# Reading the interface between a minibinder and a Hyphomicrobiales outer membrane protein

The target is an outer membrane protein from Hyphomicrobiales, or possibly one domain of it: MSHAIQVREAHFPGRAPIDAYGNGGFRFADMSHQGSIICVPSGVYGIDMVGPMPSRDDISRILQEADEIEIFLIGTGIELLRLPEELRVVLWEKRISTDTMSTGAAVRTFNVLLSENRAVAALLFAVE

The starting minibinder has 63 residues: PLTQEELDAFKAKMAELFALLDEDNNYPKGSPEWEALLEMIRKAAQEGADMRKELKRKDRRAQ

All structures and outcomes here come from computed models of the complex, and none has been measured.

## The site

The binder lays two helices against the target. On helix 1, Leu7, Phe10 and Lys11 gather around target Trp92. Binder Met14 and Phe18 cover a strand surface formed by target Ile71, Ser97, Thr98 and Asp99, and binder Leu21 meets target Thr109 and Leu113. Helix 2 faces more charged ground, including target Asp67, Arg95, Glu116 and Arg118.

Every mutation is in the binder. Each variant is made from and compared with the parent, the best design so far, which at first is the starting sequence.

## The strand surface and its charged border

Problem: What happens when both helices change, in p.Met14Asn/p.Phe18Asn/p.Arg42Lys?

Solution: The predicted effect is strongly negative, and no reliable pose emerges. Short, polar asparagines replace two hydrophobic side chains over target Ile71 and Ser97, while lysine replaces the arginine paired with target Glu116. Lost hydrophobic cover is a plausible cause, but this variant cannot separate the three mutations.

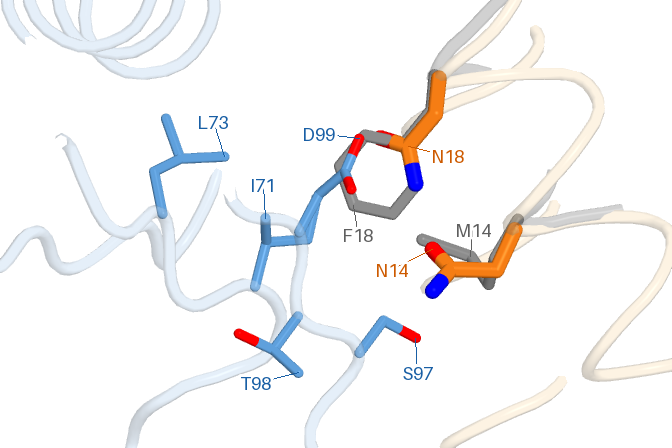
Mutations p.Met14Asn/p.Phe18Asn are overlaid on the parent's pose near target Ile71 and Ser97, with old side chains gray, new ones orange and target residues blue. Only one of the repeated predictions is pictured each time, with dashes for its possible hydrogen bonds; some don't hold up in repeat predictions, and the text doesn't count them.

Problem: Can another hydrophobic residue serve on the strands, as in p.Phe18Ile?

Solution: This variant is predicted to bind much more weakly. The parent's ring spans target Ile71 and Ser97 through Asp99, whereas the variant cannot be placed with confidence. Hydrophobicity alone seems insufficient, perhaps because branched isoleucine lacks the ring's reach and flat face.

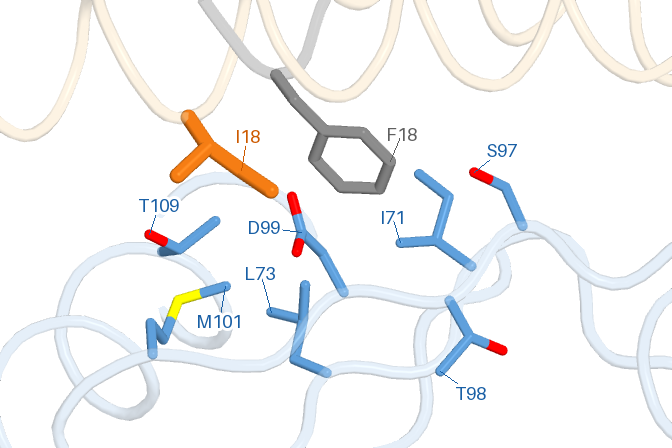
Mutation p.Phe18Ile is shown with target Ile71, Leu73, Ser97, Thr98 and Asp99.

Problem: How does p.Arg42Tyr fare on helix 2?

Solution: It is predicted to destabilize the complex greatly, leaving the docking uncertain. Binder Arg42 forms a salt bridge with target Glu116. Tyrosine cannot supply that charge, and its rigid ring may also fit poorly.

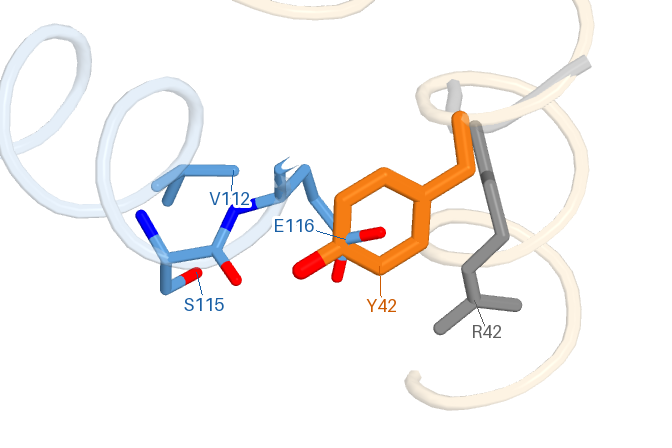
Mutation p.Arg42Tyr is laid onto the parent's pose beside target Val112, Ser115 and Glu116.

Problem: What does a positive charge do one turn along, in p.Gln46Lys?

Solution: It is expected to hurt badly, and no convincing arrangement is found. Binder Gln46 hydrogen-bonds to target Arg118. Lysine cannot accept that bond and probably repels the arginine.

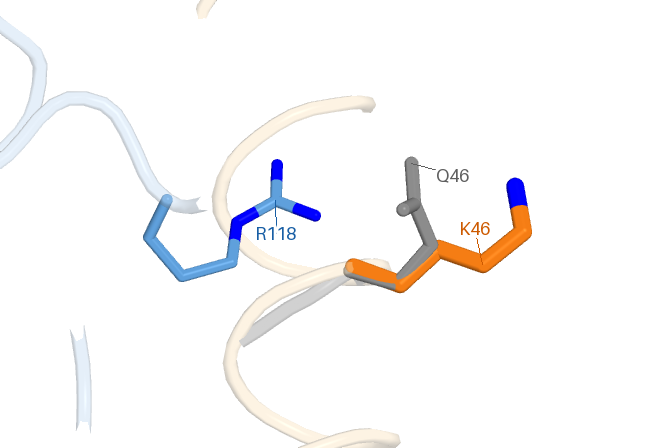
Mutation p.Gln46Lys is superimposed on the parent's pose near target Arg118.

Problem: What follows from p.Gln46Asp/p.Arg52Trp/p.Lys56Arg?

Solution: The modelled interface deteriorates sharply, with no dependable pose. In the parent, Gln46 and Lys56 engage target Arg118 and Asp67, while Arg52 hydrogen-bonds to the backbone of target Ala66, Ile69 and Arg95. Tryptophan could hardly reproduce that network, although its share of the damage is not isolated.

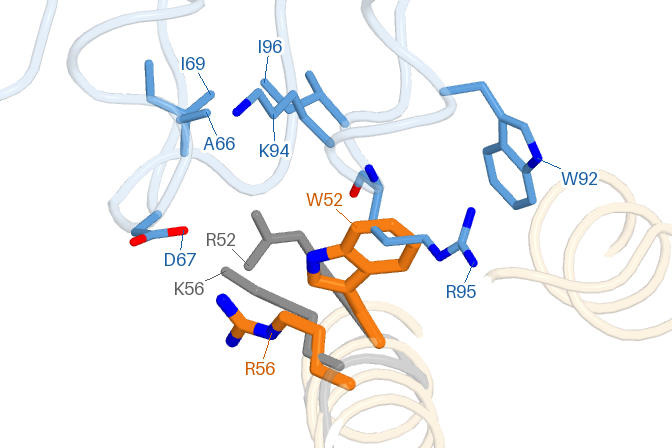
Mutations p.Arg52Trp/p.Lys56Arg are overlaid on the parent's pose near target Ala66, Asp67, Ile69 and Arg95.

Problem: Suppose the ring gains a hydroxyl and helix 2 becomes more hydrophobic: how does p.Phe18Tyr/p.Ala45Ile/p.Gln46Leu compare?

Solution: Much weaker binding is predicted, and the binder's position becomes unclear. Binder Ala45 and Gln46 both meet target Arg118, so isoleucine might crowd it while leucine forfeits a hydrogen bond. The hydroxyl might also sit badly against the strands. Any of these could contribute.

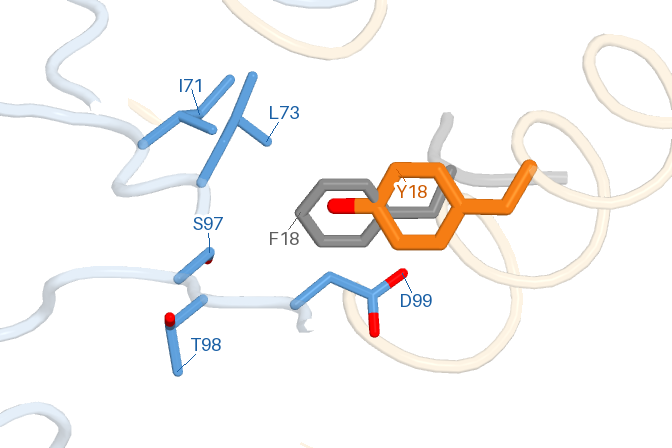
Mutation p.Phe18Tyr is laid onto the parent's pose by target Ile71, Leu73 and Ser97 through Asp99.

Problem: What does a larger side chain bring in p.Leu38Tyr?

Solution: The predicted effect is large and negative. Binder Leu38 rests against target Glu116, and tyrosine may be too bulky there. Without a trustworthy pose for the variant, that remains a guess.

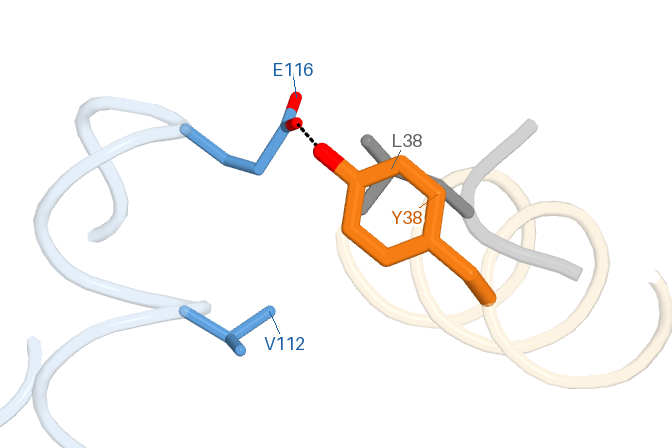
Mutation p.Leu38Tyr appears with target Val112 and Glu116.

## Around target Asp99, Glu70 and Trp92

Problem: What does reversing a charge on helix 1 do, in p.Asp22Arg?

Solution: The variant is predicted to bind more tightly and becomes the parent. Binder Asp22 has no consistent partner, but Arg22 forms a salt bridge with target Asp99, at the edge of the patch under binder Phe18. This charge pairing apparently outweighs the loss of a hydrogen bond between binder Asn25 and target Arg108.

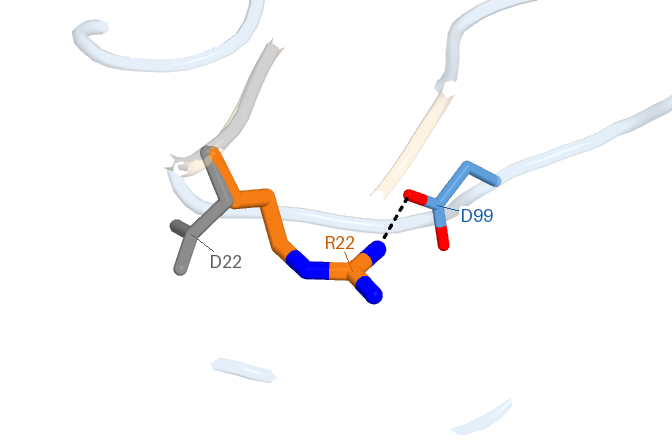
Mutation p.Asp22Arg is shown beside target Asp99.

Problem: With Arg22 in the binder, what comes of p.Ala49Phe?

Solution: It is predicted to destabilize the complex substantially. Alanine only grazes target Glu70 and Arg118, while phenylalanine lies against both. Binder Asp24 and Asn25 also gain polar contacts with target Arg108, and binder Arg42 settles against target Glu116. These gains do not explain the result, and they show that added contacts need not mean a better design.

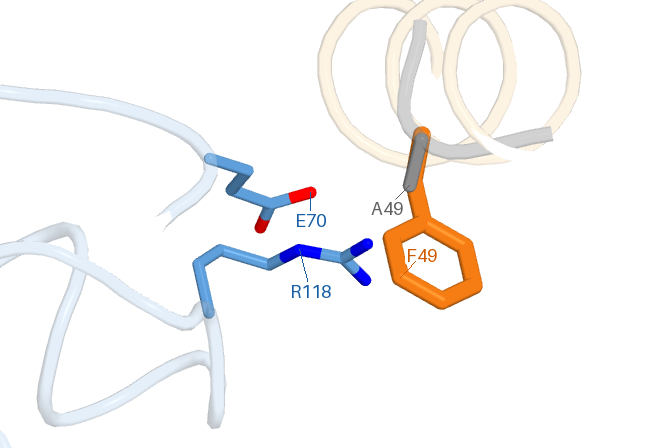
Mutation p.Ala49Phe is drawn with target Glu70 and Arg118.

Problem: Does an aromatic ring near the binder's N terminus, p.Leu7Phe, make a difference?

Solution: The predicted effect is about neutral, so the parent keeps Leu7. Either side chain leans on target Trp92, suggesting that leucine already supplies enough nonpolar surface. Elsewhere, the variant loses a hydrogen bond that the parent's Arg52 makes to the backbone of target Lys94.

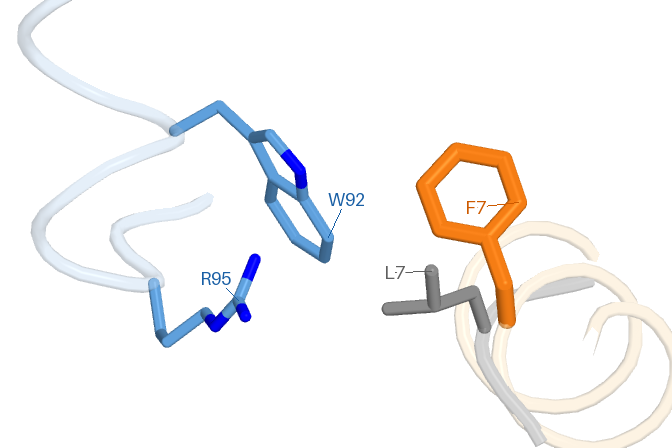
Mutation p.Leu7Phe is shown near target Trp92 and Arg95.

## From target Thr109 to Arg118

Problem: What if an acid becomes a neutral amide, in p.Asp24Gln?

Solution: The modelled interface improves, and Gln24 is carried forward. Binder Asp24 makes no persistent contact, and glutamine merely brushes target Val112. Meanwhile binder Asn25 gains a hydrogen bond to target Thr109, and binder Arg52 loses its bond to the backbone of target Ala66, along with that to target Lys94. The benefit may be indirect, since the contacts offer no clear explanation.

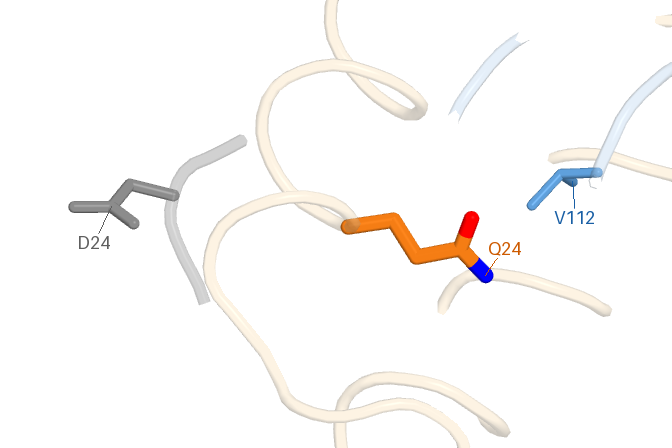
Mutation p.Asp24Gln appears near target Val112, with the old binder laid onto the new pose.

Problem: How does p.Arg42Lys behave on its own?

Solution: Predicted binding is about the same, and the parent stands. Lysine still touches target Glu116, though without the salt bridge. That bridge therefore seems dispensable here, and tyrosine's earlier penalty may reflect its shape, its lack of charge or the different parent.

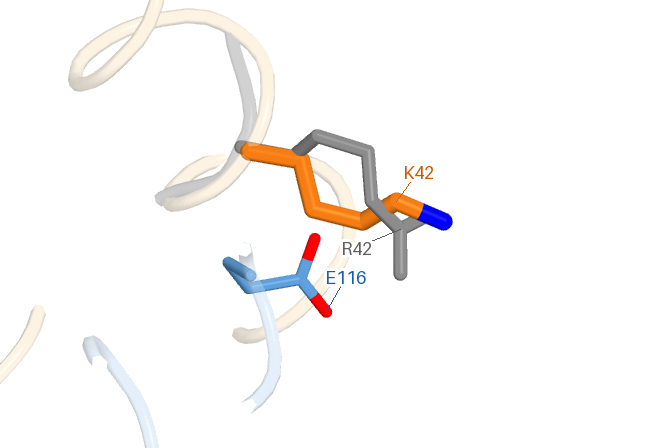
Mutation p.Arg42Lys is drawn beside target Glu116.

Problem: And what about p.Gln46Asp alone?

Solution: It is expected neither to help nor to hurt, and is not kept. A salt bridge to target Arg118 replaces the hydrogen bond, perhaps with a desolvation cost that cancels the gain. Together with the earlier lysine result, this suggests a preference for a hydrogen-bond acceptor, charged or neutral. Binder Arg52 also regains its bond to target Lys94.

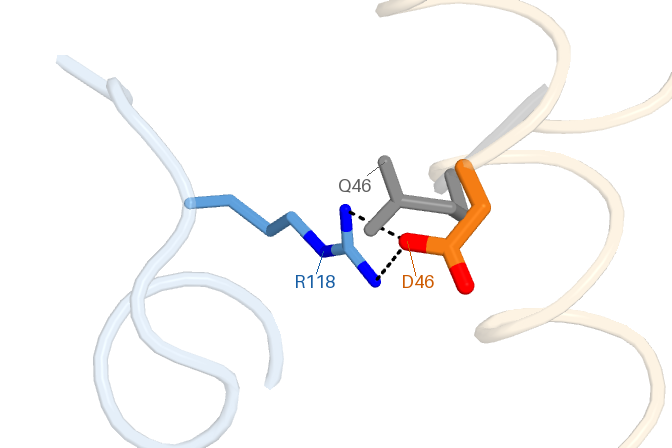
Mutation p.Gln46Asp is shown with target Arg118.

## The target's loops and adjoining strands

Problem: What happens when p.Lys56Ile removes a charge from helix 2?

Solution: The predicted effect is negligible, so Lys56 stays in the binder. Isoleucine gives up the salt bridge with target Asp67 but remains against target Arg95, and binder Arg52 again picks up the backbone of target Lys94. The bridge may contribute little, or its loss may be offset.

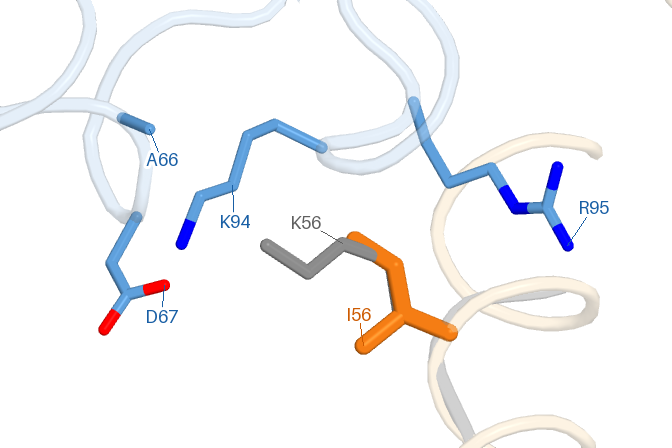
Mutation p.Lys56Ile appears among target Ala66, Asp67, Lys94 and Arg95.

Problem: How does the strand surface respond to an acid, in p.Phe18Glu?

Solution: The variant is predicted to bind far more weakly, with no credible pose. Glutamate removes the ring covering target Ile71 and would bring negative charge close to target Asp99. Both effects are likely to be unfavorable.

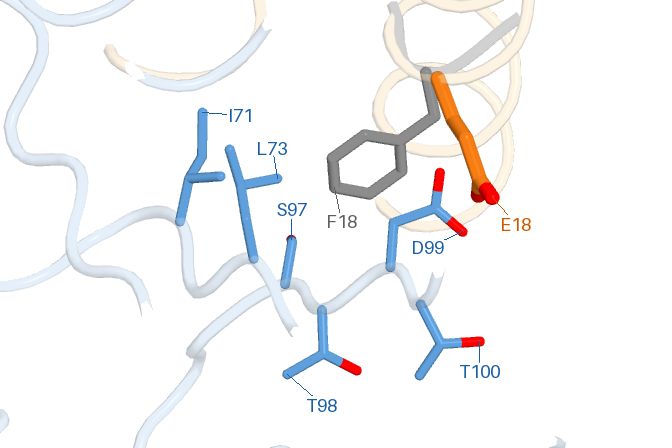
Mutation p.Phe18Glu is overlaid on the parent's pose near target Ile71, Ser97 and Asp99.

Problem: Does exchanging one base for another matter in p.Lys56Arg?

Solution: Predicted stability hardly changes, and the parent is retained. Arginine preserves the bridge to target Asp67 and the contact with target Arg95, while binder Arg52 recovers its bond to target Lys94. With p.Gln46Asp also neutral alone, suspicion in the earlier triple falls on p.Arg52Trp, although the parents differ.

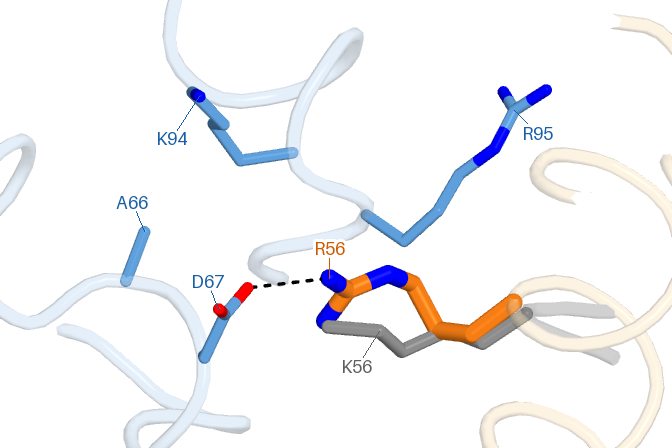
Mutation p.Lys56Arg is drawn with target Ala66, Asp67, Lys94 and Arg95.

## The two ends of the interface and the surface between

Problem: What is the combined effect of p.Leu2Pro/p.Asn25Asp/p.Arg61Glu?

Solution: The combination is predicted to stabilize the complex, and all three mutations enter the parent. Binder residue 25 trades its hydrogen bond to target Thr109 for packing and a salt bridge with target Arg108. Binder residue 2 only skims target Arg95 before and after, and residue 61 has no regular partner in either form. Binder Arg52 regains its bonds to the backbone of target Ala66 and Lys94. The new charge pair is an appealing explanation, but no variant tests it alone.

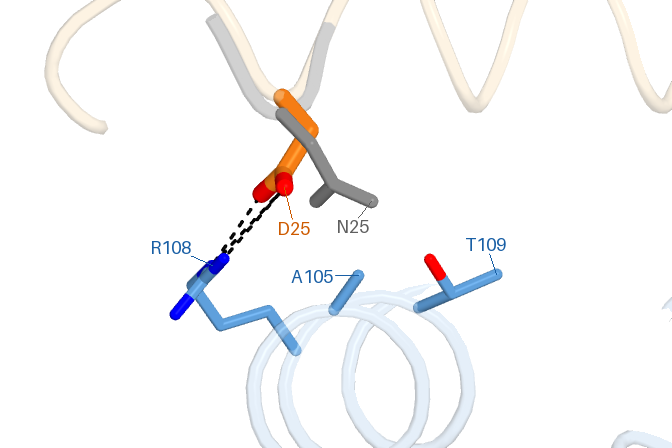
Mutation p.Asn25Asp is shown with target Ala105, Arg108 and Thr109.

Problem: Can a long, uncharged side chain stand in for arginine, in p.Arg52Met?

Solution: The change is expected to hurt severely, and the binder has no well-defined placement. Its Arg52 bonds to the backbone of target Ala66, Ile69, Lys94 and Arg95 and lies against target Glu70 and Arg95. Methionine offers length but no side-chain hydrogen-bond donors, which suggests that the guanidinium group anchors the binder to these loops.

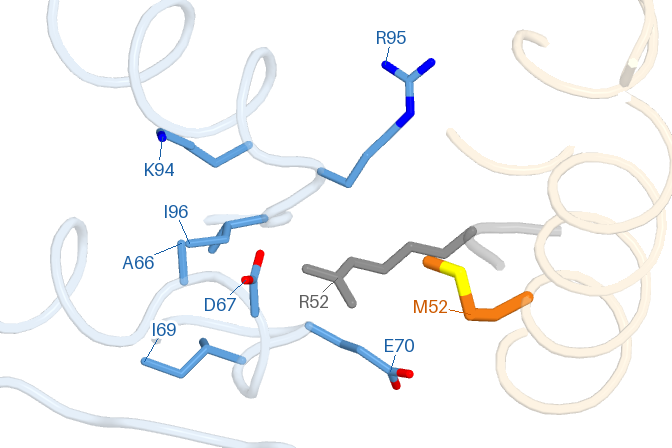
Mutation p.Arg52Met appears with target Ala66, Ile69, Glu70, Lys94 and Arg95.

Problem: What results from reshaping both helices with p.Lys11Ile/p.Leu17Tyr/p.Ala49Val?

Solution: The modelled interface deteriorates greatly, leaving no reliable pose, and the parent stays. Binder Lys11 lies along target Trp92, while binder Leu17 and Ala49 make only glancing contact, the former with target Ile71 and the latter with target Glu70 and Arg118. Extra bulk may be unwelcome, as p.Ala49Phe suggests, but no single mutation can be blamed.

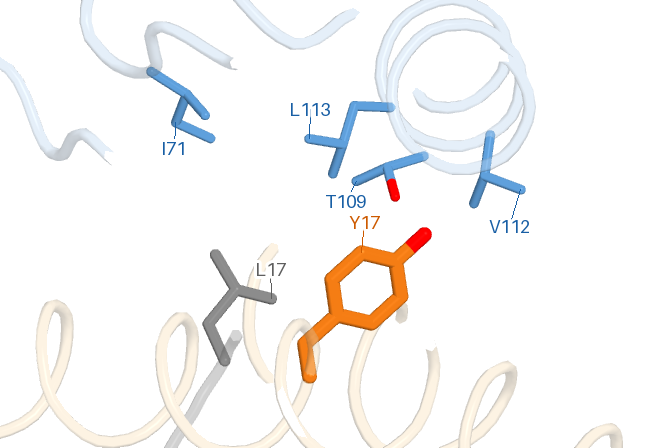
Mutation p.Leu17Tyr is drawn near target Ile71, Thr109, Val112 and Leu113.

## The whole interface

The best design overall carries p.Leu2Pro/p.Asp22Arg/p.Asp24Gln/p.Asn25Asp/p.Arg61Glu and is predicted to bind much more tightly than the start, with a confidently modelled interface.

Its sequence is: PPTQEELDAFKAKMAELFALLREQDNYPKGSPEWEALLEMIRKAAQEGADMRKELKRKDREAQ

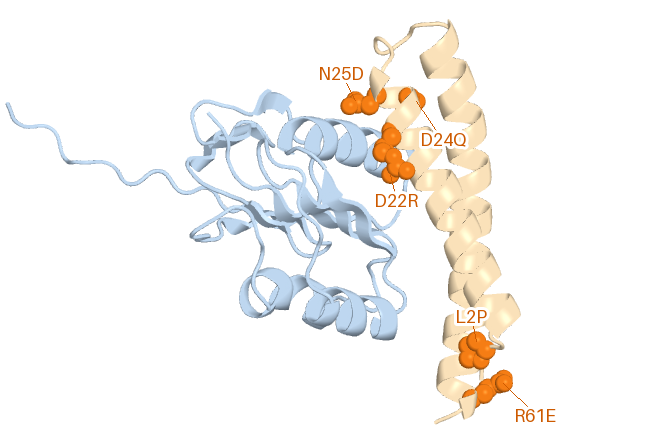
The final complex shows the target in pale blue, the binder in pale orange and side chains that differ from the start as orange spheres.

What does this target want from a binder? The predictions favor two anchors: phenylalanine at position 18 across the target's strands, and arginine at 52 donating hydrogen bonds to its loop backbones. Binder Phe10, Lys11, Met14 and Leu21 supply the surrounding packing, though none is tested alone.

At the edges, the predictions favor complementary charge, with binder Arg22 opposite target Asp99 and, less certainly, binder Asp25 opposite target Arg108. They also prefer glutamine to aspartate at binder position 24. There is room for leucine or phenylalanine at 7, arginine or lysine at 42, glutamine or aspartate at 46, and lysine, arginine or isoleucine at 56.

The models argue against replacing either anchor, pointing a lysine at target Arg118, or placing bulky aromatic rings at binder positions 38, 42 and 49.